The starting design is an antibody Fv, with a heavy chain (HC) and a light chain (LC), directed at a Patescibacteria TsaB, the dimerization subunit of the tRNA threonylcarbamoyltransferase complex. All structures and binding effects here are model predictions, and experiments might show otherwise.

Target sequence: MNTILFIDTTSNEIIKVGLIINGEEHSVEQNLDKKKAQALLPLIEKILKEKKLKLQDISGIQVNPGPGSFTGIRVGLTIANTLAFLLKVPLNGKPVGEMIDPIY

Starting design: VH: EVQLVESGGGLVQPGRSLRLSCTASGFTFSEAHMSWVRQAPGKGLEWVAEILPKEFFSHTEYAESVKGRFTISRDDSKSIVYLQMNSLRTEDTALYYCTRVHVFQLEPTSKMAAAMDVWGKGTTVTVSS VL: DIQMTQSPSSVSASVGDRVTITCRASQSVSYLLNWYQQKPGKAPKLLIYAASRLQSGVPSRFSGSGSGTDFTLTISSLQPEDFASYFCQQDYAGPVTFGGGTKVEME

In silico complex, binder last:
Amino acid sequence: MNTILFIDTTSNEIIKVGLIINGEEHSVEQNLDKKKAQALLPLIEKILKEKKLKLQDISGIQVNPGPGSFTGIRVGLTIANTLAFLLKVPLNGKPVGEMIDPIY
Amino acid sequence: EVQLVESGGGLVQPGRSLRLSCTASGFTFSEAHMSWVRQAPGKGLEWVAEILPKEFFSHTEYAESVKGRFTISRDDSKSIVYLQMNSLRTEDTALYYCTRVHVFQLEPTSKMAAAMDVWGKGTTVTVSS
Amino acid sequence: DIQMTQSPSSVSASVGDRVTITCRASQSVSYLLNWYQQKPGKAPKLLIYAASRLQSGVPSRFSGSGSGTDFTLTISSLQPEDFASYFCQQDYAGPVTFGGGTKVEME
């Protein structure tokens, strides 16, 4: 089973989190009315629960590095880089340990 | 001073259970990635289980040899990590170490690494008829 | 699982000798390779992380090199306190795996 978690926080208005499960995309969005950093991890947990998956089922992570919201990009990349490393999965196809830098 | 102290080891018969505890001090435990590593007498080291910080849902991983029998958990209010060991087998006989896994950001590169930078002295589990 | 093969399994050496220990991974682990020292009756101690980065407090006579599948730990001039077992460990893929160890003992 190939499950890719994707994260896009480049918008000032929404956070997008999705799963690509064997090539099929399933996503949720959340409006950013206040708590941007506090919203990302719970949203990841929510979409995993909805598909009856756990973090260990993720085989890779994709993150949008930008361009877009300065603060949003930093939040998304921080979470994506750390999570991919701890789960030992590729991030944007890069080898484990290599970080994705922002595009401003 | 950063310190990990394991307890709960002992002699048990196959099929029985034990719970190991690891008390941590000298660092912010709730942010720490913790693991258990065991060493059979006269043998090398074998990773057993790990548990991520609460911010990553206290996510757990297990060695295939213990999956379904062992459960790692944490109590951040007490700074303790546990290893519940059920259906013990003679091959589980080992010295069990608690470890902290530290994540390094490698300067000047945009790279990460991790290693077990703190080890306890271990607690012995002997499974014998 | 990534298998880690250490060689030699043991080496007899004298104080002042240069000691080289190798570690081979069954597949690439990039730079994500650590080295630990374990003295008899003691817990392992981290020496080197990320193939070549020296842990704080570790003497400069220890060095690590390599990438991909082949890694080396070198002790440039063996000291009495260096008689111990040495283990490599990959952190590239789960499950985390260790080499079988190399015992460095007095000749």
């Amino acid at each position: 089973m190939n499950t890719i978690l994707f994260i896009d926080t480049t918008s000032n208005e929404i956070i997008k989190v999705g799963l690509i499960i064997n090539g099929e995309e399933h996503s949720v969005e959340q409006n950013l009315d206040k708590k941007k950093a506090q919203a990302l991890l719970p949203l990841i947990e929510k979409i995993l629960k909805e598909k009856k998956l756990k973090l260990q089922d993720i085989s890779g992570i994709q993150v949008n590095p930008g361009p877009g919201s300065f603060t949003g990009i930093r939040v998304g990349l921080t979470i994506a880089n750390t999570l991919a490393f701890l789960l030992k999965v590729p991030l944007n196809g890069k080898p484990v340990g290599e970080m994705i830098d922002p595009i401003y | 001073e950063v310190q990990l102290v394991e307890s709960g080891g002992g002699l048990v018969q196959p099929g029985r259970s034990l719970r190991l505890s690891c008390t941590a001090s000298g660092f912010t435990f709730s942010e720490a990635h913790m693991s258990w590593v065991r060493q059979a007498p006269g043998k090398g080291l074998e990773w057993v289980a790990e548990i991520l910080p609460k911010e990553f849902f206290s996510h757990t991983e297990y060695a295939e040899s213990v999956k379904g029998r062992f459960t790692i958990s944490r109590d951040d209010s007490k700074s303790i990590v546990y290893l519940q060991m059920n259906s013990l087998r003679t091959e589980d006989t080992a010295l069990y170490y608690c470890t902290r896994v530290h994540v390094f950001q490698l300067e000047p590169t945009s790279k990460m690494a991790a290693a077990m930078d703190v080890w306890g002295k271990g607690t012995t589990v002997t499974v014998s008829s | 699982d990534i298998q880690m093969t250490q060689s030699p399994s043991s080496v007899s050496a004298s104080v002042g000798d240069r000691v080289t220990i190798t570690c081979r991974a069954s597949q690439s682990v990039s730079y994500l390779l650590n080295w630990y020292q374990q003295k008899p009756g003691k817990a392992p101690k981290l020496l080197i992380y990320a193939a070549s980065r020296l842990q704080s407090g570790v003497p400069s006579r220890f060095s690590g090199s390599g990438s991909g599948t082949d890694f080396t730990l070198t002790i440039s001039s063996l000291q009495p306190e260096d008689f111990a077992s040495y283990f490599c460990q990959q952190d590239y893929a789960g499950p985390v795996t260790f080499g079988g160890g190399t015992k460095v003992e007095m000749e």

Numbering is sequential along each chain. CDR-H2 lies against the target's helices, with HC Leu52 on target Leu86, HC Phe56 and Phe57 around Leu41, and HC His59 on Leu55. CDR-H3 covers target Phe85 and forms backbone hydrogen bonds with the loop holding Gly97 and Met99. The LC meets the same loop, as well as target Phe85 and Lys88. Each design is built from and compared with the best so far, called the reference, and its changes carry forward only if it becomes the new reference.

The first design changes HC phenylalanine 56 to isoleucine and HC alanine 113 to methionine. Phe56 rests against target Leu41, Thr82, Leu83 and Leu86, while Ala113 grazes target Phe85. The pair is predicted to destabilize the complex severely. No reliable binding arrangement emerges, so lost ring packing and crowding at 113 are both possible causes.

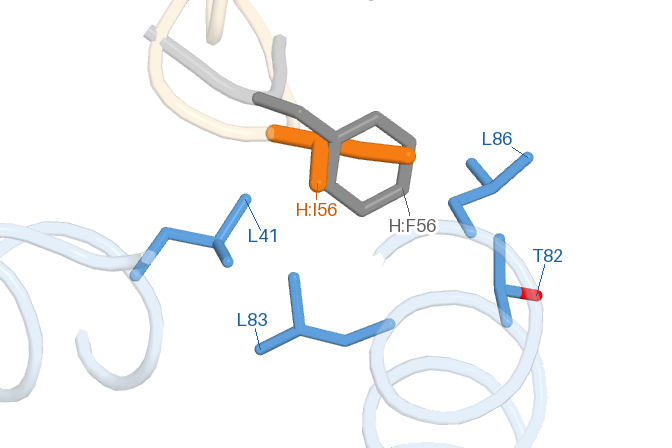
HC phenylalanine 56 to isoleucine beside target Leu41, Thr82, Leu83 and Leu86, with the old side chain gray, the new one orange and target residues blue. Each close-up shows one of several predicted models, with close polar atoms joined by dashes; the description keeps to bonds found in a majority of the models.

Next comes HC methionine 112 to leucine. The methionine lies against target Phe85 and Met99, its backbone hydrogen-bonded to that of Gly97. Predicted binding is essentially unchanged. Leucine keeps all these contacts, suggesting that a similarly sized hydrophobic side chain can do the same job.

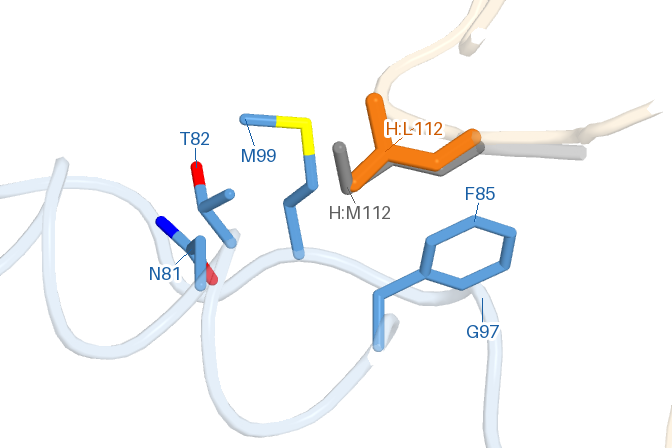
HC methionine 112 to leucine, with target Phe85, Gly97 and Met99.

Changing LC alanine 93 to threonine alters a residue that only brushes target Lys88. The design is level with the reference by the score. Threonine is just as peripheral, and its hydroxyl apparently finds no partner on the target.

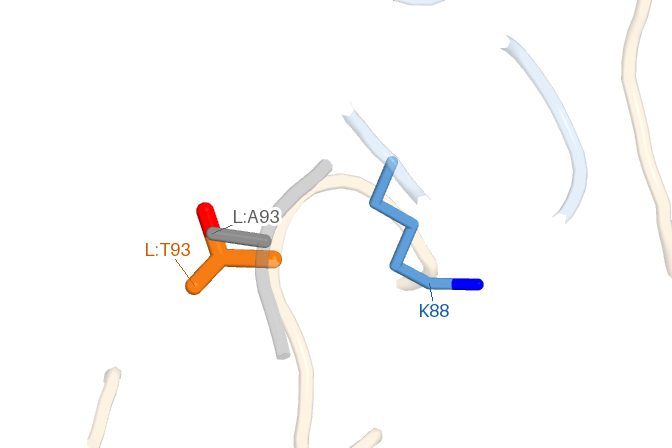
LC alanine 93 to threonine near target Lys88.

The following design combines HC glutamate 55 to phenylalanine with LC tyrosine 92 to phenylalanine. Glu55 scarcely reaches target Leu41, and Tyr92 leans on target Val96. Together they are expected neither to help nor to hurt. HC Phe55 now packs against Leu41, without evident net benefit, and LC Phe92 retains Val96, a contact that seems not to need the hydroxyl.

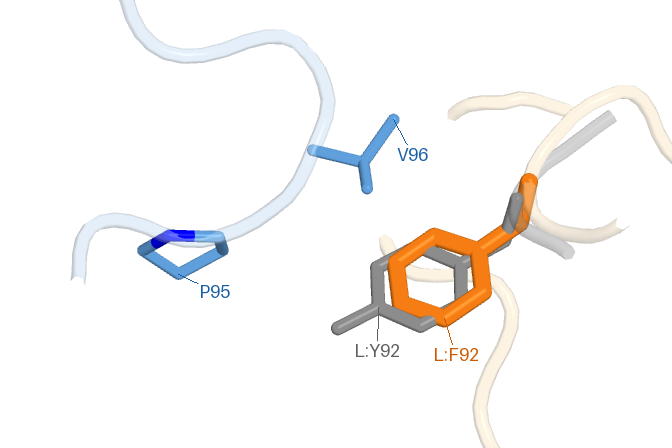
LC tyrosine 92 to phenylalanine beside target Pro95 and Val96.

HC histidine 59 to arginine comes with LC leucine 32 to proline. His59 contacts target Leu55 and Gln56, and Leu32 spans target Phe85 and Val96. The combination is expected to reduce affinity sharply. The antibody can no longer be placed with confidence. Proline may distort CDR-L1 and remove hydrophobic packing, but arginine could also be responsible.

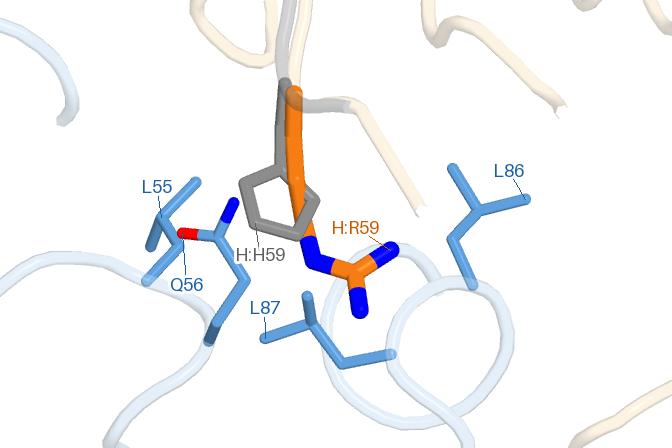
HC histidine 59 to arginine among target Leu55, Gln56, Leu86 and Leu87.

Another design changes HC phenylalanine 56 to tyrosine, in the target's leucine-rich patch, and HC alanine 113 to threonine, at the edge of target Phe85. It is far inferior by the score and has no dependable pose. Burying a hydroxyl among leucines could be costly, as could a branched residue at 113, and the effects cannot be separated.

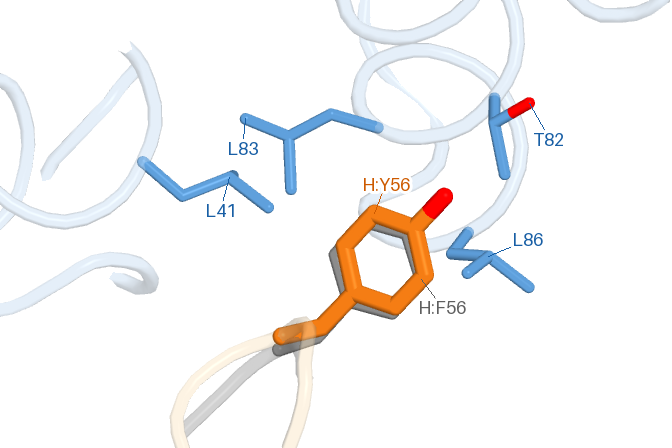
HC phenylalanine 56 to tyrosine, with target Leu41, Thr82, Leu83 and Leu86.

HC alanine 113 to tyrosine is then made alone, replacing the methyl group that skims target Phe85. This is predicted to diminish binding greatly. Again no trustworthy pose results, and this time position 113 is sufficient to cause the loss. A residue with little target contact may still need to be small, perhaps so that CDR-H3 can hold its shape.

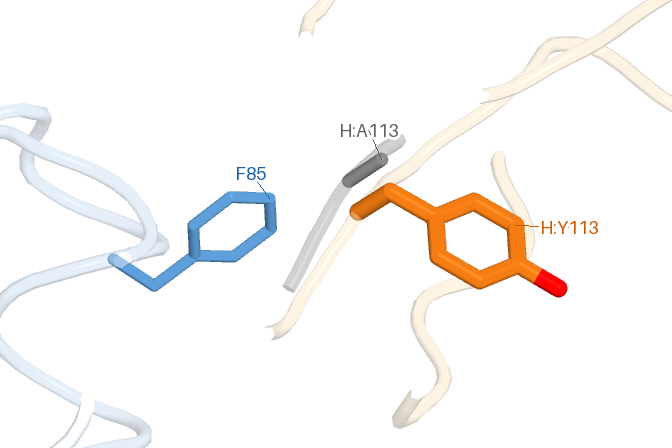
HC alanine 113 to tyrosine next to target Phe85.

In CDR-L3, LC aspartate 91 to proline replaces a residue that holds target Lys88 through a salt bridge and a backbone hydrogen bond. The change is expected to enhance affinity, and this design becomes the reference. Pro91 touches Lys88 only lightly, but HC Glu50 now forms a salt bridge with it. The lysine thus keeps an acidic partner, while proline's restricted backbone may steady the loop.

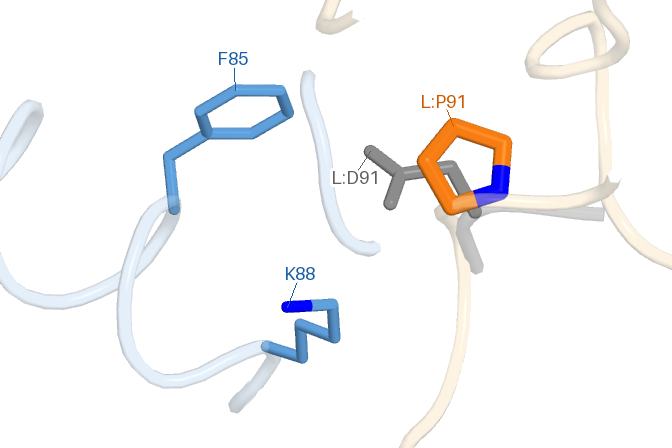
LC aspartate 91 to proline, with target Phe85 and Lys88.

Nearby, LC glycine 94 to tryptophan puts a large ring where there was only glancing contact with target Lys88. It is expected to hurt badly. The antibody adopts a different pose, with Trp94 against target Arg74 and Val75. With the surrounding residues as they stand, the original arrangement probably cannot accommodate the ring.

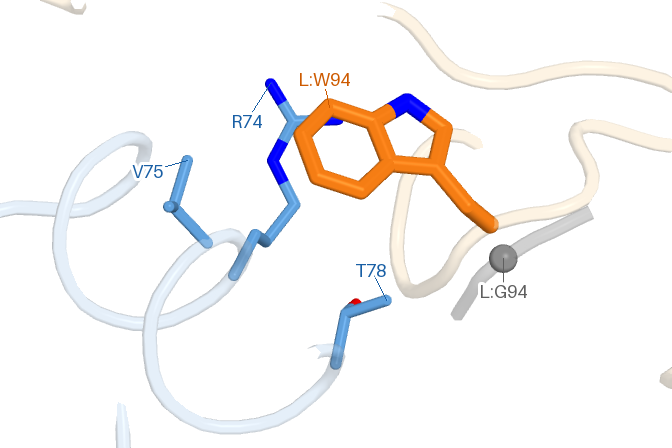
LC glycine 94 to tryptophan near target Arg74, Val75 and Thr78, with the old binder laid onto the new pose.

The next design pairs HC proline 108 to glycine with LC serine 30 to glycine. Neither original residue has a lasting contact with the target. The pair is predicted to stabilize the complex, and both changes join the reference. The glycines make no steady contact either, although HC Ser110 gains packing against target Met99. Freer backbones might let the loops settle, but the contacts do not show which change matters.

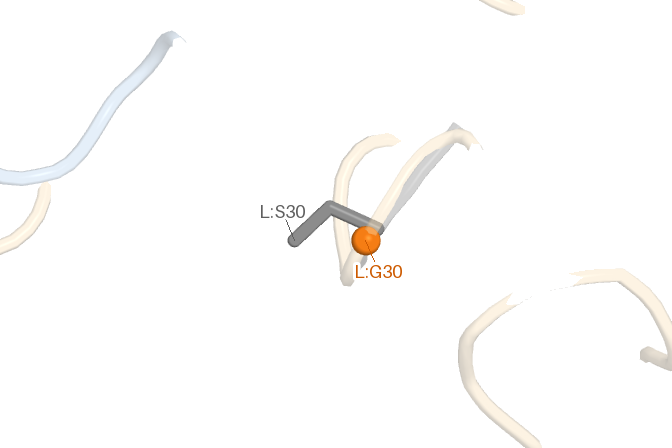
LC serine 30 to glycine, with no target residue close enough to draw.

LC glycine 94 to phenylalanine follows, at the fringe of target Lys88. This design is far inferior to the reference by the score. The pose shifts and Phe94 lands on target Arg74, again suggesting that a ring fits poorly in these surroundings.

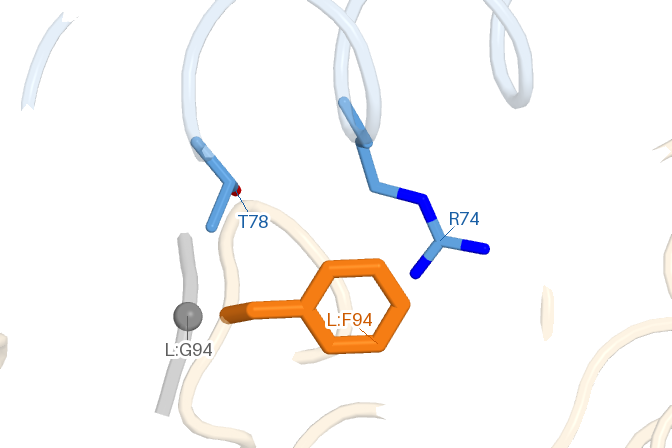
LC glycine 94 to phenylalanine near target Arg74 and Thr78, with the old binder superposed on the new pose.

LC glycine 94 to phenylalanine is next combined with HC phenylalanine 104 to tyrosine. Gly94 grazes target Lys88, and Phe104 has no consistent target contact. The combination is predicted to diminish binding steeply. Phe94 again meets target Arg74 in an altered pose, and Tyr104, still without a steady contact, evidently offers no remedy.

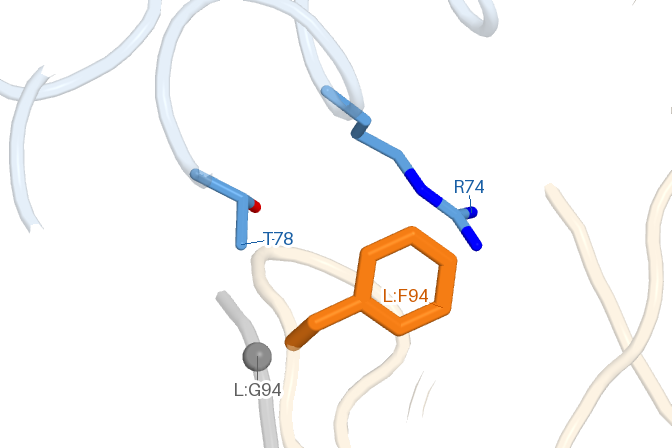
LC glycine 94 to phenylalanine beside target Arg74 and Thr78, with the old binder overlaid on the new pose.

LC glycine 94 to phenylalanine is also combined with HC histidine 33 to valine. The old residues lightly touch target Lys88 and Leu86, respectively. This pair is predicted to boost binding, and both changes enter the reference. The pose holds, with Phe94 packed against target Leu87 and Lys88, while Val33 still only brushes Leu86. HC Val103, Gln105 and Met112 gain packing on target Leu86, Met99 and Gly97, respectively, though the HC Glu50 salt bridge and the HC Ser110 packing on Met99 disappear.

Because Phe94 alone fares so poorly against the same reference, Val33 is what makes the difference. Plausibly the smaller HC side chain makes room for the LC ring. A substitution's value can therefore depend on a residue in the other chain.

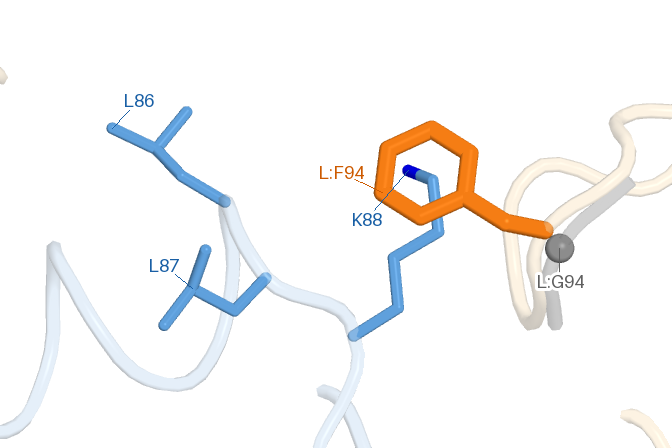
LC glycine 94 to phenylalanine, with target Leu86, Leu87 and Lys88.

In CDR-H2, HC phenylalanine 57 to lysine accompanies HC histidine 59 to tyrosine. Phe57 covers target Leu41, Glu45 and Leu55, while His59 by now contacts target Leu87 as well as Leu55 and Gln56. The design is expected to reduce affinity. Lys57 forms a salt bridge with Glu45 but leaves both leucines, Tyr59 keeps the histidine's partners, and HC Met112 loses its packing on target Gly97. The new charge pair probably cannot repay the lost hydrophobic contact, although tyrosine may share the blame.

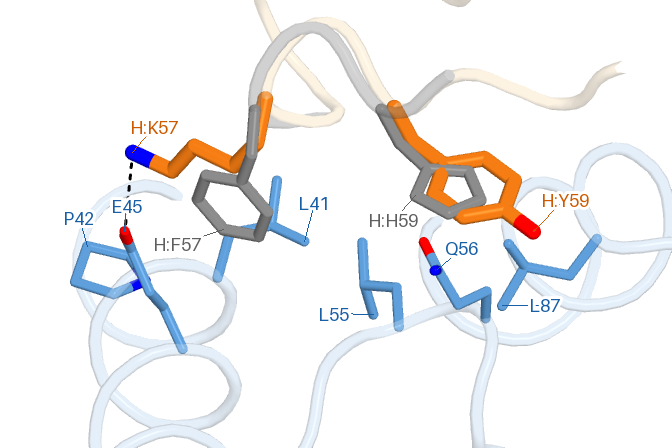
HC phenylalanine 57 to lysine and histidine 59 to tyrosine, with target Leu41, Glu45, Leu55, Gln56 and Leu87.

HC phenylalanine 57 to serine is paired with LC tyrosine 92 to arginine, replacing the ring on target Leu41, Glu45 and Leu55 and the ring on target Val96. The changes are expected to hurt. Ser57 hydrogen-bonds to Glu45 without reaching the leucines, Arg92 stays on Val96, and HC Met112 and LC Tyr31 stop packing against target Gly97. Uncovered leucines are again a likely cost, though neither change is tested alone.

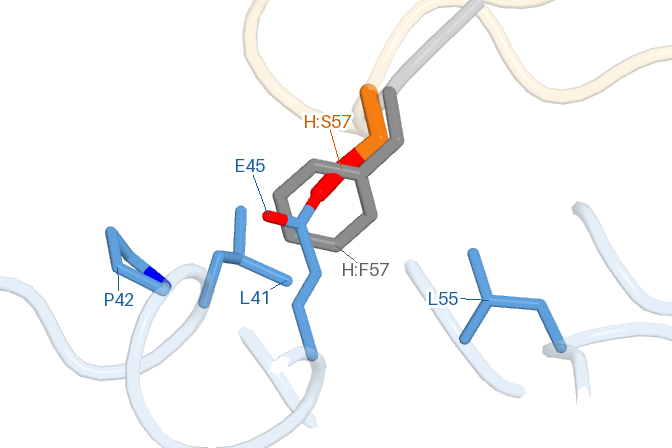
HC phenylalanine 57 to serine near target Leu41, Glu45 and Leu55.

Another pairing is HC phenylalanine 56 to threonine with HC lysine 111 to leucine. Phe56 sits on target Leu41, Thr82, Leu83 and Leu86, whereas Lys111 skims target Gly97 and Met99. This is predicted to destabilize the complex. Thr56 retains only Leu83. Leu111 picks up target Glu98 and HC Phe57 reaches target Ile44, but packing is lost from HC Val103 to Leu86 and from HC Met112 and LC Tyr31 to Gly97. Threonine seems too small to fill the ring's place.

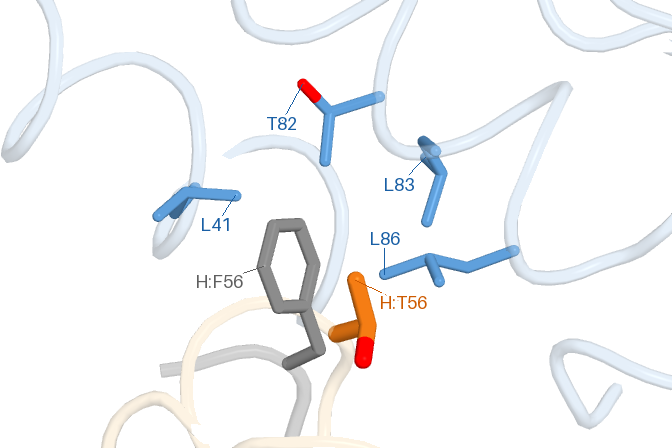
HC phenylalanine 56 to threonine among target Leu41, Thr82, Leu83 and Leu86.

In CDR-H3, HC methionine 112 to serine comes with HC alanine 113 to methionine. Met112 lies against target Phe85, Gly97 and Met99, and Ala113 just reaches Phe85. The design is expected to reduce affinity greatly. Ser112 keeps only faint contacts and loses the backbone hydrogen bond to Gly97, while Met113 adds no packing. Removing a hydrophobic anchor and enlarging its neighbor may both contribute.

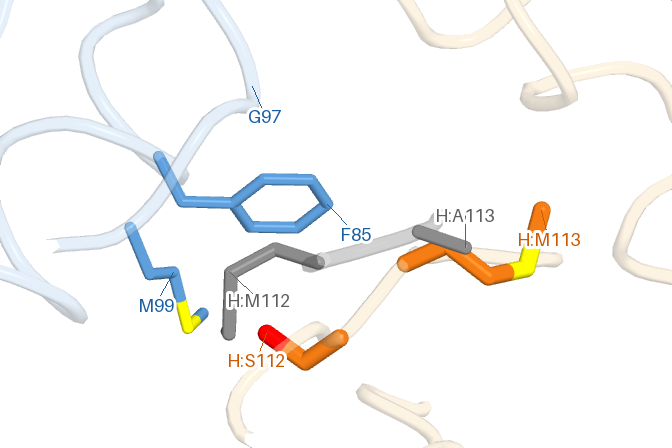
HC methionine 112 to serine and alanine 113 to methionine, with target Phe85, Gly97 and Met99.

HC serine 110 to arginine alters a residue that hydrogen-bonds to target Asp101 and, backbone to backbone, to Met99. Predicted affinity stays about the same, so serine remains. Arginine preserves the backbone bond, packs against Met99 and forms a salt bridge with Asp101. The cost of desolvating and ordering a long charged side chain may cancel those gains.

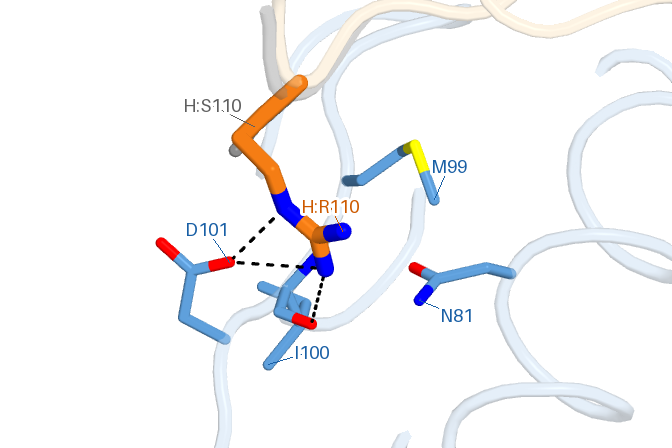
HC serine 110 to arginine beside target Met99 and Asp101.

The best design overall carries HC histidine 33 to valine, HC proline 108 to glycine, LC serine 30 to glycine, LC aspartate 91 to proline and LC glycine 94 to phenylalanine. It is far superior to the starting design by the score. Its interface is confidently predicted, and in it the LC Pro91 backbone hydrogen-bonds to target Lys88.

Final design: VH: EVQLVESGGGLVQPGRSLRLSCTASGFTFSEAVMSWVRQAPGKGLEWVAEILPKEFFSHTEYAESVKGRFTISRDDSKSIVYLQMNSLRTEDTALYYCTRVHVFQLEGTSKMAAAMDVWGKGTTVTVSS VL: DIQMTQSPSSVSASVGDRVTITCRASQSVGYLLNWYQQKPGKAPKLLIYAASRLQSGVPSRFSGSGSGTDFTLTISSLQPEDFASYFCQQPYAFPVTFGGGTKVEME

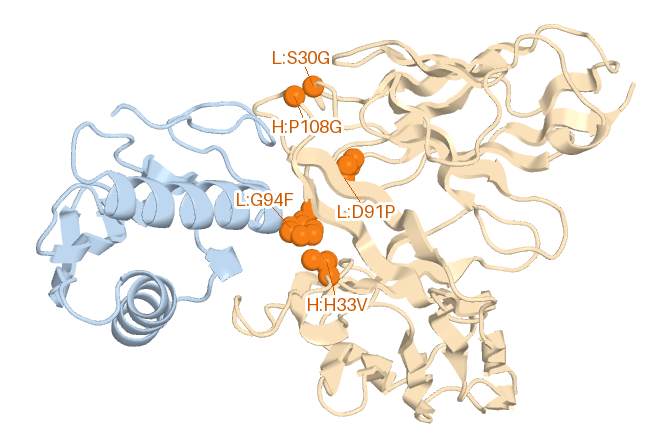
The whole final complex, with the target pale blue, the binder pale orange and side chains that differ from the start as orange spheres.

The predictions favor a binder that covers this target's hydrophobic helical surface and pairs with the backbone of the adjoining loop. On the helices, that means phenylalanines at HC 56 and 57 over target Leu41, Leu55, Leu83 and Leu86, supported by HC Leu52 and His59, with nonpolar HC Val103, HC Ala114 and LC Leu32 around target Phe85. Along the loop, they favor methionine or leucine at HC 112, hydrogen bonds from HC 110, HC 112 and LC Tyr31 to the target backbone, and an aromatic ring at LC 92 on target Val96. Near target Lys88 they prefer LC Pro91, and LC Phe94 provided HC Val33 accompanies it. The glycines at HC 108 and LC 30 are favored as a pair.

The predictions disfavor enlarging HC Ala113 or placing a ring at LC 94 while HC His33 remains. On the less certain evidence of paired changes, they also argue against proline at LC 32 and against trading the hydrophobic side chains at HC 56, 57 or 112 for polar ones, even when the trade brings a new hydrogen bond or salt bridge.